# Editing a nanobody against an L,D-TPase domain protein

The target is an L,D-TPase catalytic domain-containing protein from Bacteroidota.

Target sequence: MLQRTLIPAILLWCSFSACNSNSTEDRQPPDYIPPQCTQLLWVQVLHPSDTVGQLVCFERMDAEWHSKDTFRVSIGRNGLAAAEGSQQQLTLKSVKQEGDGCSPAGLFPLLFVFGYAPSIATQMEYRTMQEDDICVDDLFSADYNQHVSALASRNNSHEKMRRKDEQYKLGIWVGYNAEPVVPGNGSCIFLHIWKKENAPTSGCTAMAEEDMMTILQWLDKDAHPYLLQTTP

Starting nanobody, numbered sequentially along the chain: QVQLVETGGGLVQPGGSLKLSCAASGSIDENFIFGWYRQAPGKQRELVATMVSEVTLYSEDSVKGRFTISRDNAKNTVYLQMNSLKPEDTAVYYCNAHGKGPSDDDYWGQGTQVTVSS

Structure prediction before any mutation:
């Protein structure tokens, strides 16, 4: 009876195949990506409260997007919040603010690569982080959400860009809340190396070191790369 | 190691006020971000307020203007001043301290009950 009914087995297999046919790698980037952008990092998070997701690398050739590598990433410990003015504000309940523990949902340029080494092989602008390099998160400082020297900045709160650990050993400065800077909307958003697999952040997006190196070898400032962070 | 102990919860009428305290023990410095969270019956824990520094504060929109987070560094104590309380503010309130940036330091208190009933 069981081995004589091929139709039930085919139906079960088709049901499983239909459930497996929609992966995040198959989605196409939205139409609002600037036309000069030909490299996109698309972080896809299943639910707004999730702290893990997938980063899919996309390359646009002849007006068509082609997916490349996919990496696991972690995000803010409180999930995603929509960047003010973003498309994601139409579907997400929370709007990102300083100290909320959320990663910003939206579309942001990738500005420059940073790290501890004096130089790295990259087609992006590279900045070496020294002991006095900081990102200011004091919303009353004139240097809020900027890379500055601690010796030249007045502020009561900041992140040190050269840490005792290796989490900022390689990273990418994300252009969130950068032009213009709105005090209180959030600051110091990077792609960086996680402390450990899936460890959530305070708002950055983090990944394995080998995955970061793969991305940095690929990124090109002349491709005008962007980060897109969304839910489905 | 850090330990957090919340006090100041209780029963209060709508429109009333409460001040929650979170006493921190152990090595607490300027590199910790303090926050208050709450969990109502049958709901997920939600962020209420955080303090990145004495001058950089966040409050959830539903409590903005009514709740104020503050800190007394000399006492290693963080406060949540709760004014104009509403029945929907009824929850267990938790103190949290976590390290600035990508840190594994993540400490929670046991919680204190706040009940707002008419």
């Amino acid at each position: 009876m069981l081995q004589r009914t091929l139709i039930p087995a085919i139906l079960l297999w088709c049901s499983f195949s239909a459930c497996n046919s929609n992966s995040t790698e198959d989605r196409q980037p939205p139409d609002y990506i600037p036309p000069q952008c030909t490299q996109l990092l698309w972080v896809q998070v299943l639910h707004p409260s999730d702290t893990v997701g997938q980063l899919v690398c996309f390359e646009r050739m002849d007006a068509e997007w082609h997916s490349k590598d996919t990496f696991r990433v972690s995000i803010g410990r409180n999930g995603l919040a929509a960047a003010e003015g973003s498309q994601q504000q139409l579907t997400l309940k929370s709007v990102k603010q300083e100290g909320d523990g959320c990663s910003p949902a939206g579309l942001f340029p990738l500005l420059f690569v940073f790290g501890y080494a004096p130089s790295i092989a990259t087609q992006m602008e590279y900045r070496t982080m020294q002991e006095d390099d900081i990102c200011v998160d004091d919303l009353f400082s004139a240097d809020y959400n900027q890379h500055v020297s601690a010796l030249a900045s007045r502020n009561n709160s900041h992140e040190k860009m050269r840490r005792k650990d290796e989490q900022y050993k390689l990273g990418i400065w994300v252009g969130y809340n950068a032009e213009p800077v709105v005090p209180g909307n959030g600051s110091c958003i990077f792609l960086h190396i996680w402390k450990k697999e899936n460890a959530p952040t305070s708002g950055c997006t983090a990944m394995a070191e080998e995955d970061m190196m793969t991305i940095l070898q690929w990124l090109d400032k002349d491709a005008h790369p962007y980060l897109l962070q969304t839910t489905p | 190691q850090v330990q957090l102990v919340e006090t100041g919860g209780g029963l209060v009428q709508p429109g009333g006020s409460l001040k929650l305290s979170c006493a921190a023990s152990g090595s607490i410095d300027e590199n910790f971000i303090f926050g208050w969270y709450r969990q109502a019956p049958g709901k997920q824990r939600e962020l209420v307020a955080t303090m990145v520094s004495e001058v950089t504060l966040y409050s959830e929109d539903s409590v903005k203007g009514r709740f104020t987070i503050s800190r007394d560094n000399a006492k290693n104590t963080v406060y949540l001043q709760m004014n104009s309380l509403k029945p929907e503010d009824t929850a267990v309130y938790y103190c949290n301290a976590h390290g600035k940036g990508p840190s594994d330091d993540d400490y929670w208190g046991q919680g204190t009950q706040v009940t707002v009933s008419s």

Every structure and binding effect described here is computed rather than measured.

## Round 1: V55->E and D104->I

The binder's V55, in CDR2, rests against target F140, and its D104, in CDR3, against target K195. How is predicted binding affected by V55->E and D104->I?

Negatively, so the starting sequence remains the working design. The variant cannot be placed reliably on the target. A charge beside an aromatic ring may be unwelcome, as may losing an acid near lysine, but the effects cannot be separated.

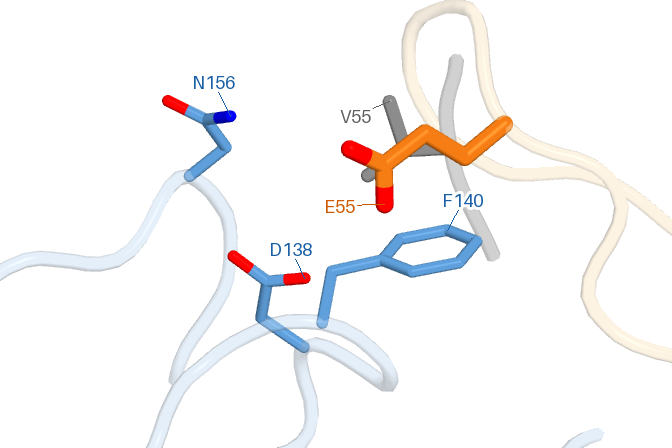
V55->E near target D138, F140 and N156, with the old side chain gray, the new one orange and target residues blue. Only one of the repeated predictions is pictured each time, with dashes for its possible hydrogen bonds; the discussion ignores those that don't recur across predictions.

## Round 2: S53->H

S53 in CDR2 only grazes target S157. If we introduce S53->H, should we expect the binder to improve?

No, expect no meaningful change, and serine stays. Histidine brushes target N156 and S157, probably too lightly to matter.

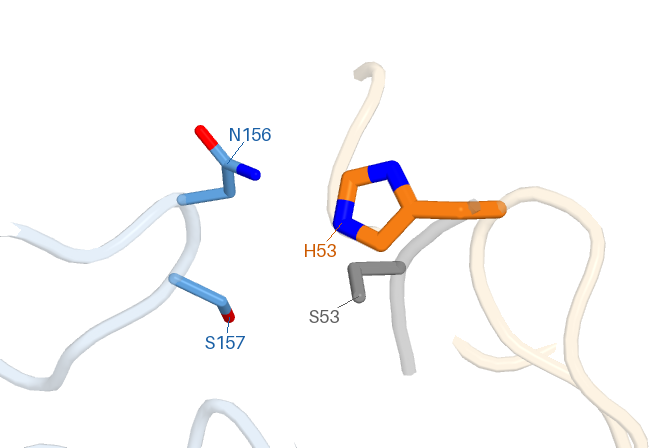
S53->H beside target N156 and S157.

## Round 3: Y58->F

Y58 in CDR2 lies against target Q97 and D100. Does Y58->F weaken the modelled interaction?

No, it is essentially unaffected, and tyrosine is retained. Phenylalanine meets the same two residues, suggesting that the ring makes the contact and the hydroxyl adds little.

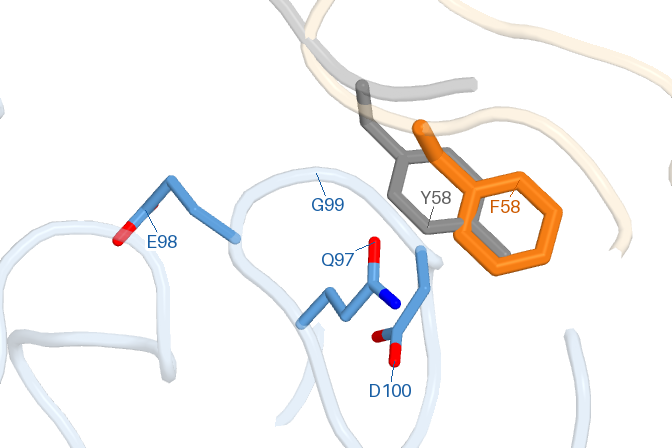
Y58->F alongside target Q97 through D100.

## Round 4: D106->S

D106 in CDR3 forms a salt bridge with target R77. Does D106->S do anything to predicted binding?

Yes, it weakens it, and the edit is dropped. No dependable bound arrangement emerges. Serine is short and uncharged, so the lost pairing with arginine is the likely cause.

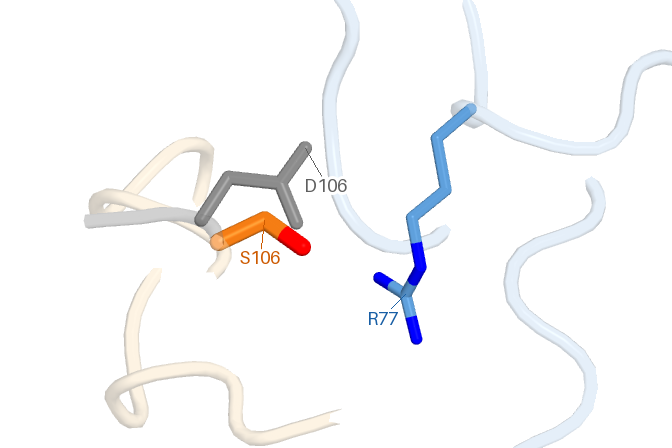
D106->S next to target R77.

## Round 5: Y58->K and G101->I

The binder's Y58 contacts target Q97 and D100, while its G101, in CDR3, hydrogen-bonds through the backbone to target S202. With Y58->K and G101->I, is the predicted binder stronger or weaker than the working design?

Weaker, and neither edit is kept. Its position on the target is uncertain. Losing the flat ring could be responsible, as could crowding the loop with a branched side chain.

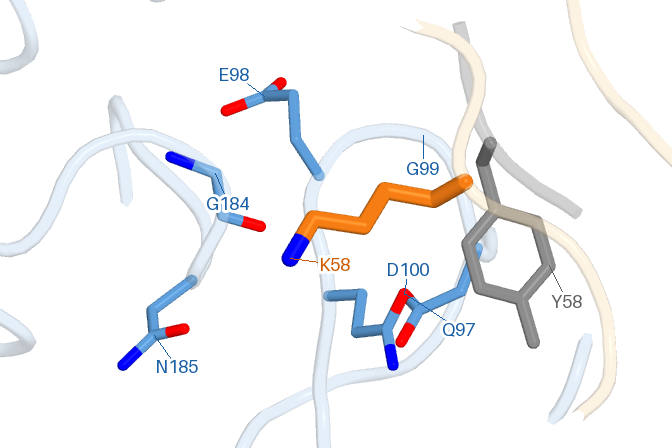
Y58->K near target Q97 through D100, with the variant overlaid on the earlier design's pose.

## Round 6: G101->R

Here the binder's G101, with its backbone bond to target S202, changes alone. How is predicted binding affected by G101->R?

Negatively, so glycine stays. The model finds no convincing fit. This spot probably needs glycine's small size or its unusual backbone freedom, which could also account for round 5.

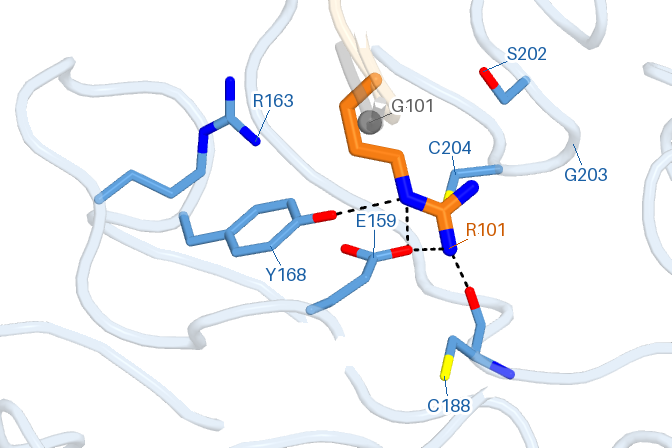
G101->R among target E159, R163, Y168 and S202.

## Round 7: T56->K and H98->F

T56 in CDR2 touches target L139, and H98 in CDR3 leans on target R77. If we introduce T56->K and H98->F, should we expect improvement?

Yes, improvement is expected, and both edits enter the working design. K56 makes no lasting contact, while F98 lies against target R77 and S202. Phenylalanine may offer a better surface for arginine to stack on, though neither edit is tested alone.

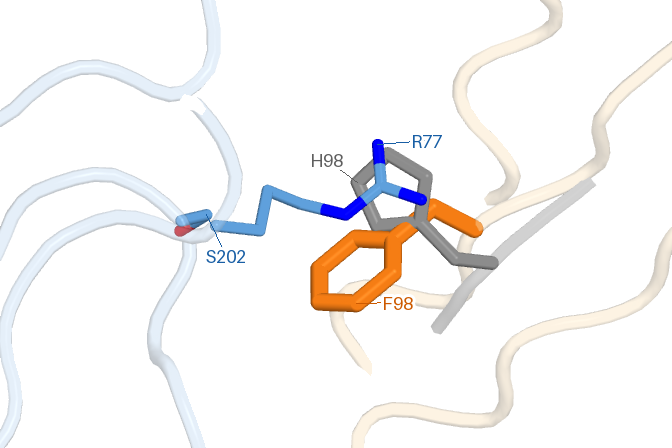
H98->F with target R77 and S202.

## Round 8: Y58->T and K100->N

The binder's Y58 sits against target Q97 and D100. Its K100, in CDR3, forms a salt bridge with target D137 and a hydrogen bond with S157. Do Y58->T and K100->N weaken the modelled interaction?

Yes, greatly, and both are discarded. The binder has no clear placement. Threonine lacks the ring's breadth, and asparagine lacks lysine's reach and charge, so either loss could be responsible.

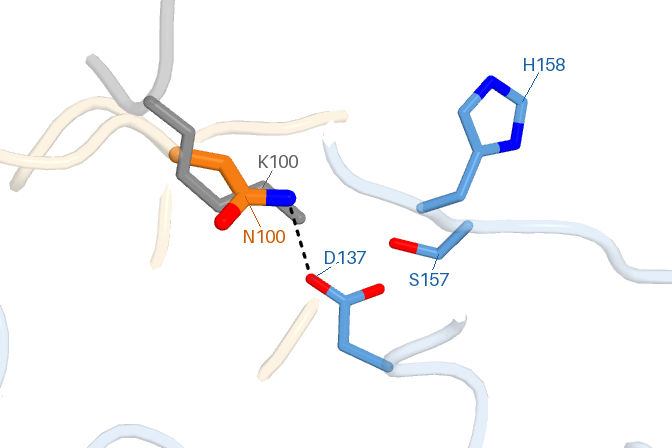
K100->N near target D137, S157 and H158.

## Round 9: L57->H and F98->R

L57 in CDR2 covers target E98 and G99, and the binder's F98 meets target R77 and S202. Do L57->H and F98->R do anything to predicted binding?

Yes, they weaken it sharply and are rejected. The modelled complex is unreliable. Arginine would put a positive charge beside target R77, and histidine may fit leucine's spot poorly, but their shares are unknown.

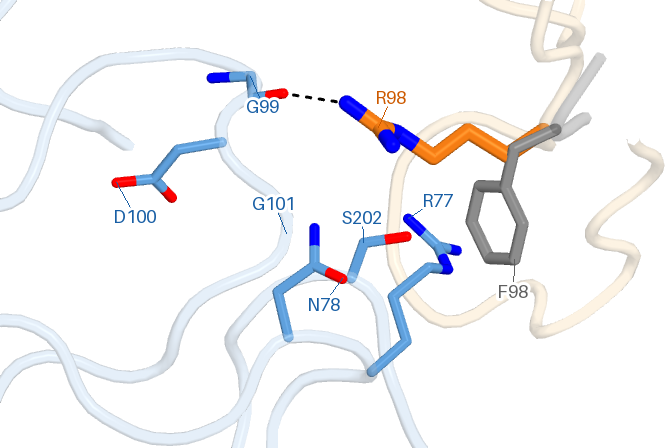
F98->R near target R77, N78 and S202.

## Round 10: F98->D and S103->E

The binder's F98 rests on target R77 and S202, and its S103, in CDR3, makes a backbone hydrogen bond to target K195. Do F98->D and S103->E give a stronger or weaker predicted binder?

A much weaker one, so the working design stands. No trustworthy arrangement appears, although acids near arginine and lysine might seem attractive. Position 98 may need a ring more than a charge, or glutamate may be too large at 103.

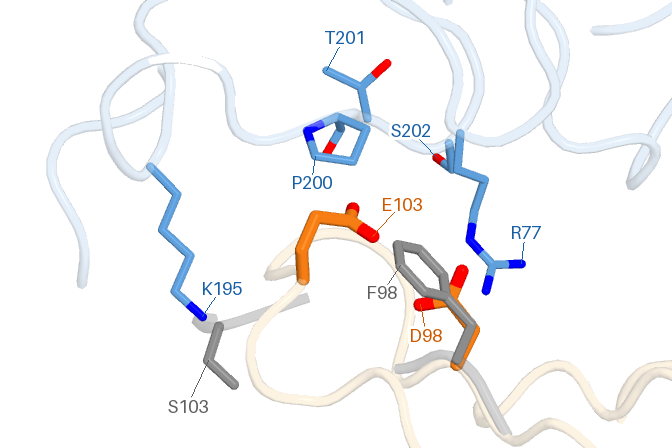
F98->D and S103->E near target R77, K195 and S202, with the variant overlaid on the earlier design's pose.

## Round 11: N96->R and D104->T

In CDR3, N96 hydrogen-bonds to target R77, while D104 now only skims target R163 and Q167. How is predicted binding affected by N96->R and D104->T?

Very negatively, and neither is adopted. Where the binder sits becomes unclear. Replacing a partner of R77 with another arginine plausibly causes crowding and repulsion, though threonine may contribute too.

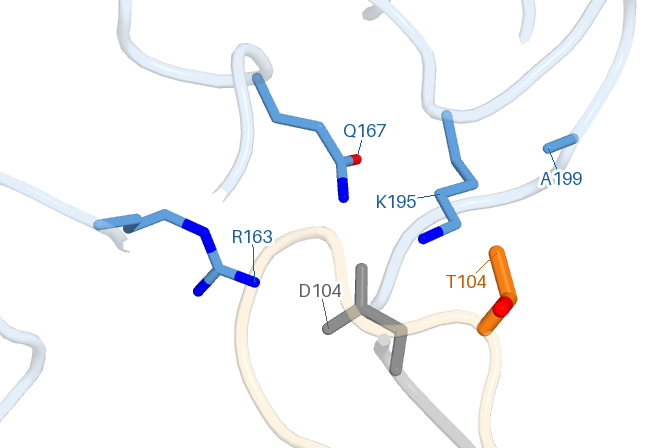
D104->T near target R163, Q167, K195 and A199.

## Round 12: L57->S and D106->S

The binder's L57 lies over target E98 and G99, and its D106 pairs with target R77. If we introduce L57->S and D106->S, should we expect improvement?

No, expect a steep decline, and both are set aside. The model cannot settle on a complex. D106->S is already unfavorable alone in round 4, so the cost of shrinking leucine remains uncertain.

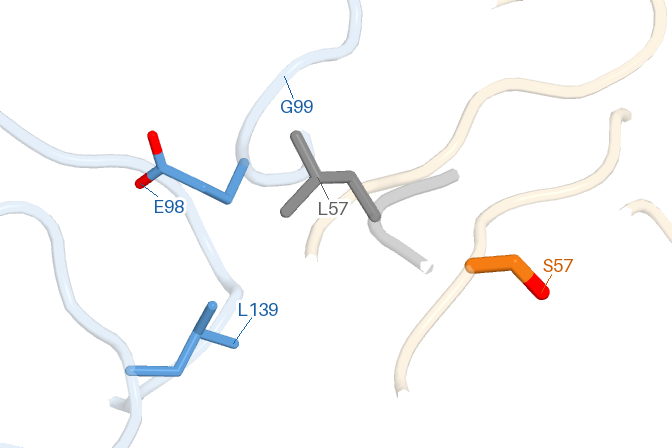
L57->S beside target E98, G99 and L139.

## Round 13: P102->G

P102 in CDR3 makes a backbone hydrogen bond to target R163. Does P102->G weaken the modelled interaction?

No, it tightens considerably, and the edit joins the working design. Glycine itself only brushes target R163, Q167 and P200 through S202. Elsewhere, the binder's V55 gains contact with target N156, its Y58 reaches target G99, and its K100 bonds to the backbone of target H158. Removing proline's rigid ring probably lets the loop, and the binder with it, settle more closely.

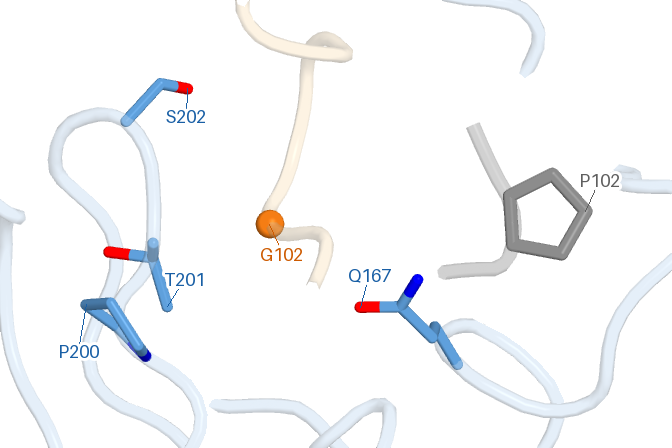
P102->G near target Q167 and P200 through S202, with the old binder overlaid on the new pose.

## Round 14: G99->P and D104->G

The binder's G99, in CDR3, has no stable contact. Its D104 now lies against target K195 and forms a salt bridge with K196. Do G99->P and D104->G do anything to predicted binding?

Yes, they strengthen it, and both are carried forward. P99 grazes target S202, and G104 bonds backbone to backbone with target P200. The binder's F98 also reaches P200, its G102 bonds to target Y168, and its S103 meets target W194.

These gains apparently outweigh losing D104's salt bridge, V55's contact with target F140 and K100's backbone bond to target R163. Proline may brace the loop while glycine lets it turn, but the credit belongs to the pair.

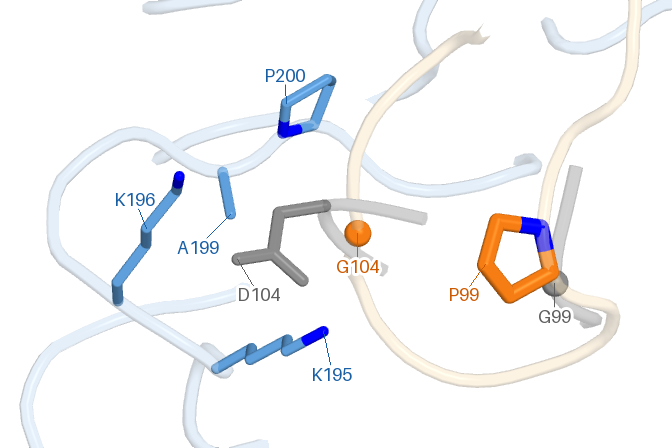
G99->P and D104->G with target K195, K196, A199 and P200.

## Round 15: V52->T and Y58->Q

V52 in CDR2 lightly touches target S157, and the binder's Y58 spans target Q97, G99 and D100. Do V52->T and Y58->Q give a stronger or weaker predicted binder?

A weaker one, so neither is kept. T52 has no consistent partner, and Q58 retains only target D100. The binder's P99 and K100 gain backbone bonds to target S202, evidently without compensating. Lost ring coverage is a plausible reason, although V52->T may share the blame.

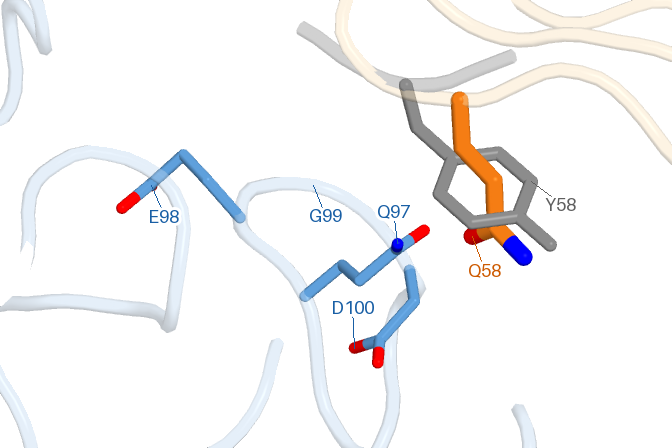
Y58->Q alongside target Q97 through D100.

## Round 16: K100->S and G101->L

The binder's K100 pairs with target D137 and hydrogen-bonds to S157 and the H158 backbone. Its G101 makes a backbone bond to target R163. How is predicted binding affected by K100->S and G101->L?

Negatively, and the working design is unchanged. S100 merely brushes target S202, while L101 leans on target E159. The binder's L57 loses target E98 and G99, and its G102 loses target Y168. Its K56 gains a salt bridge to target E98, and its V55 meets target D138 and F140. These gains probably cannot offset losing lysine's bonds, crowding position 101, or both.

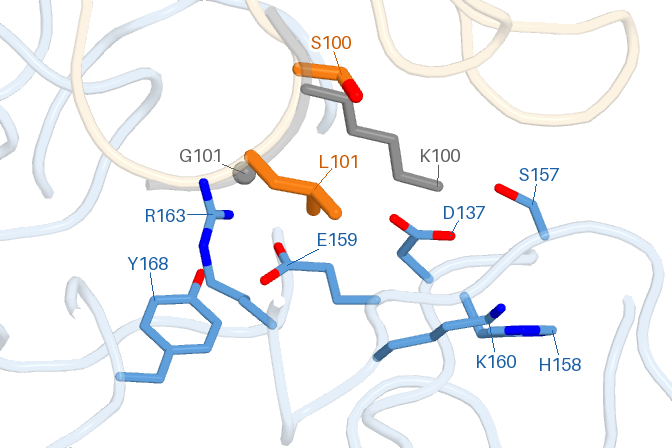
K100->S and G101->L near target D137, S157, H158, E159 and R163.

## What this target wants from a binder

The best design comes from round 14 and carries T56->K, H98->F, G99->P, P102->G and D104->G. It is predicted to bind far better than the start, with a confidently modelled interface.

Final sequence: QVQLVETGGGLVQPGGSLKLSCAASGSIDENFIFGWYRQAPGKQRELVATMVSEVKLYSEDSVKGRFTISRDNAKNTVYLQMNSLKPEDTAVYYCNAFPKGGSGDDYWGQGTQVTVSS

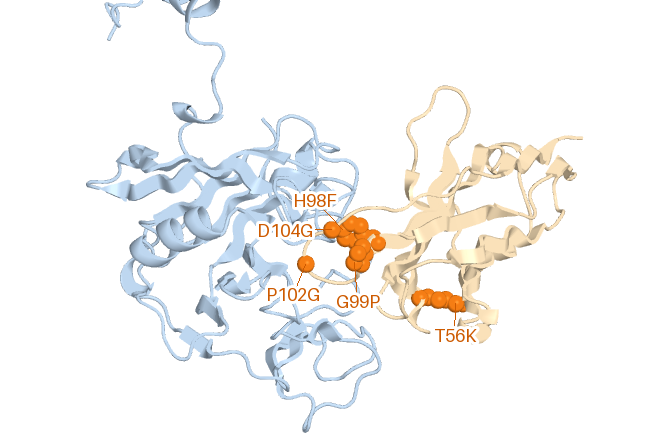
The final complex, with the target pale blue, the binder pale orange and side chains that differ from the start as orange spheres.

The predictions favor surrounding target R77 with three binder side chains: an acid at 106, an aromatic ring at 98 and a small hydrogen-bonding partner at 96. They also favor a long, positive residue at binder position 100, reaching target D137, S157 and H158. Of these, only D106 is tested alone.

Further along CDR3, the predictions favor glycine at 101, 102 and 104, the last adopted together with P99. This flexible stretch makes backbone bonds to target R163, Y168 and P200. Within it, the binder's small, polar S103 bonds to target Q167 and the K195 backbone, and just beyond, its D105 pairs with target K196.

Against target Q97 through D100, the predictions favor the binder's nonpolar L57 and a ring at 58, either tyrosine or phenylalanine. The binder's Y37, L47 and T50, never edited, contact target N78, D100 and G99 respectively.

The predictions argue against bulk at binder position 101, proline at 102 and losing the acid at 106. Less certainly, because these edits come in pairs, they discourage arginine at 96, either charge at 98, shortening K100 and removing the ring at 58.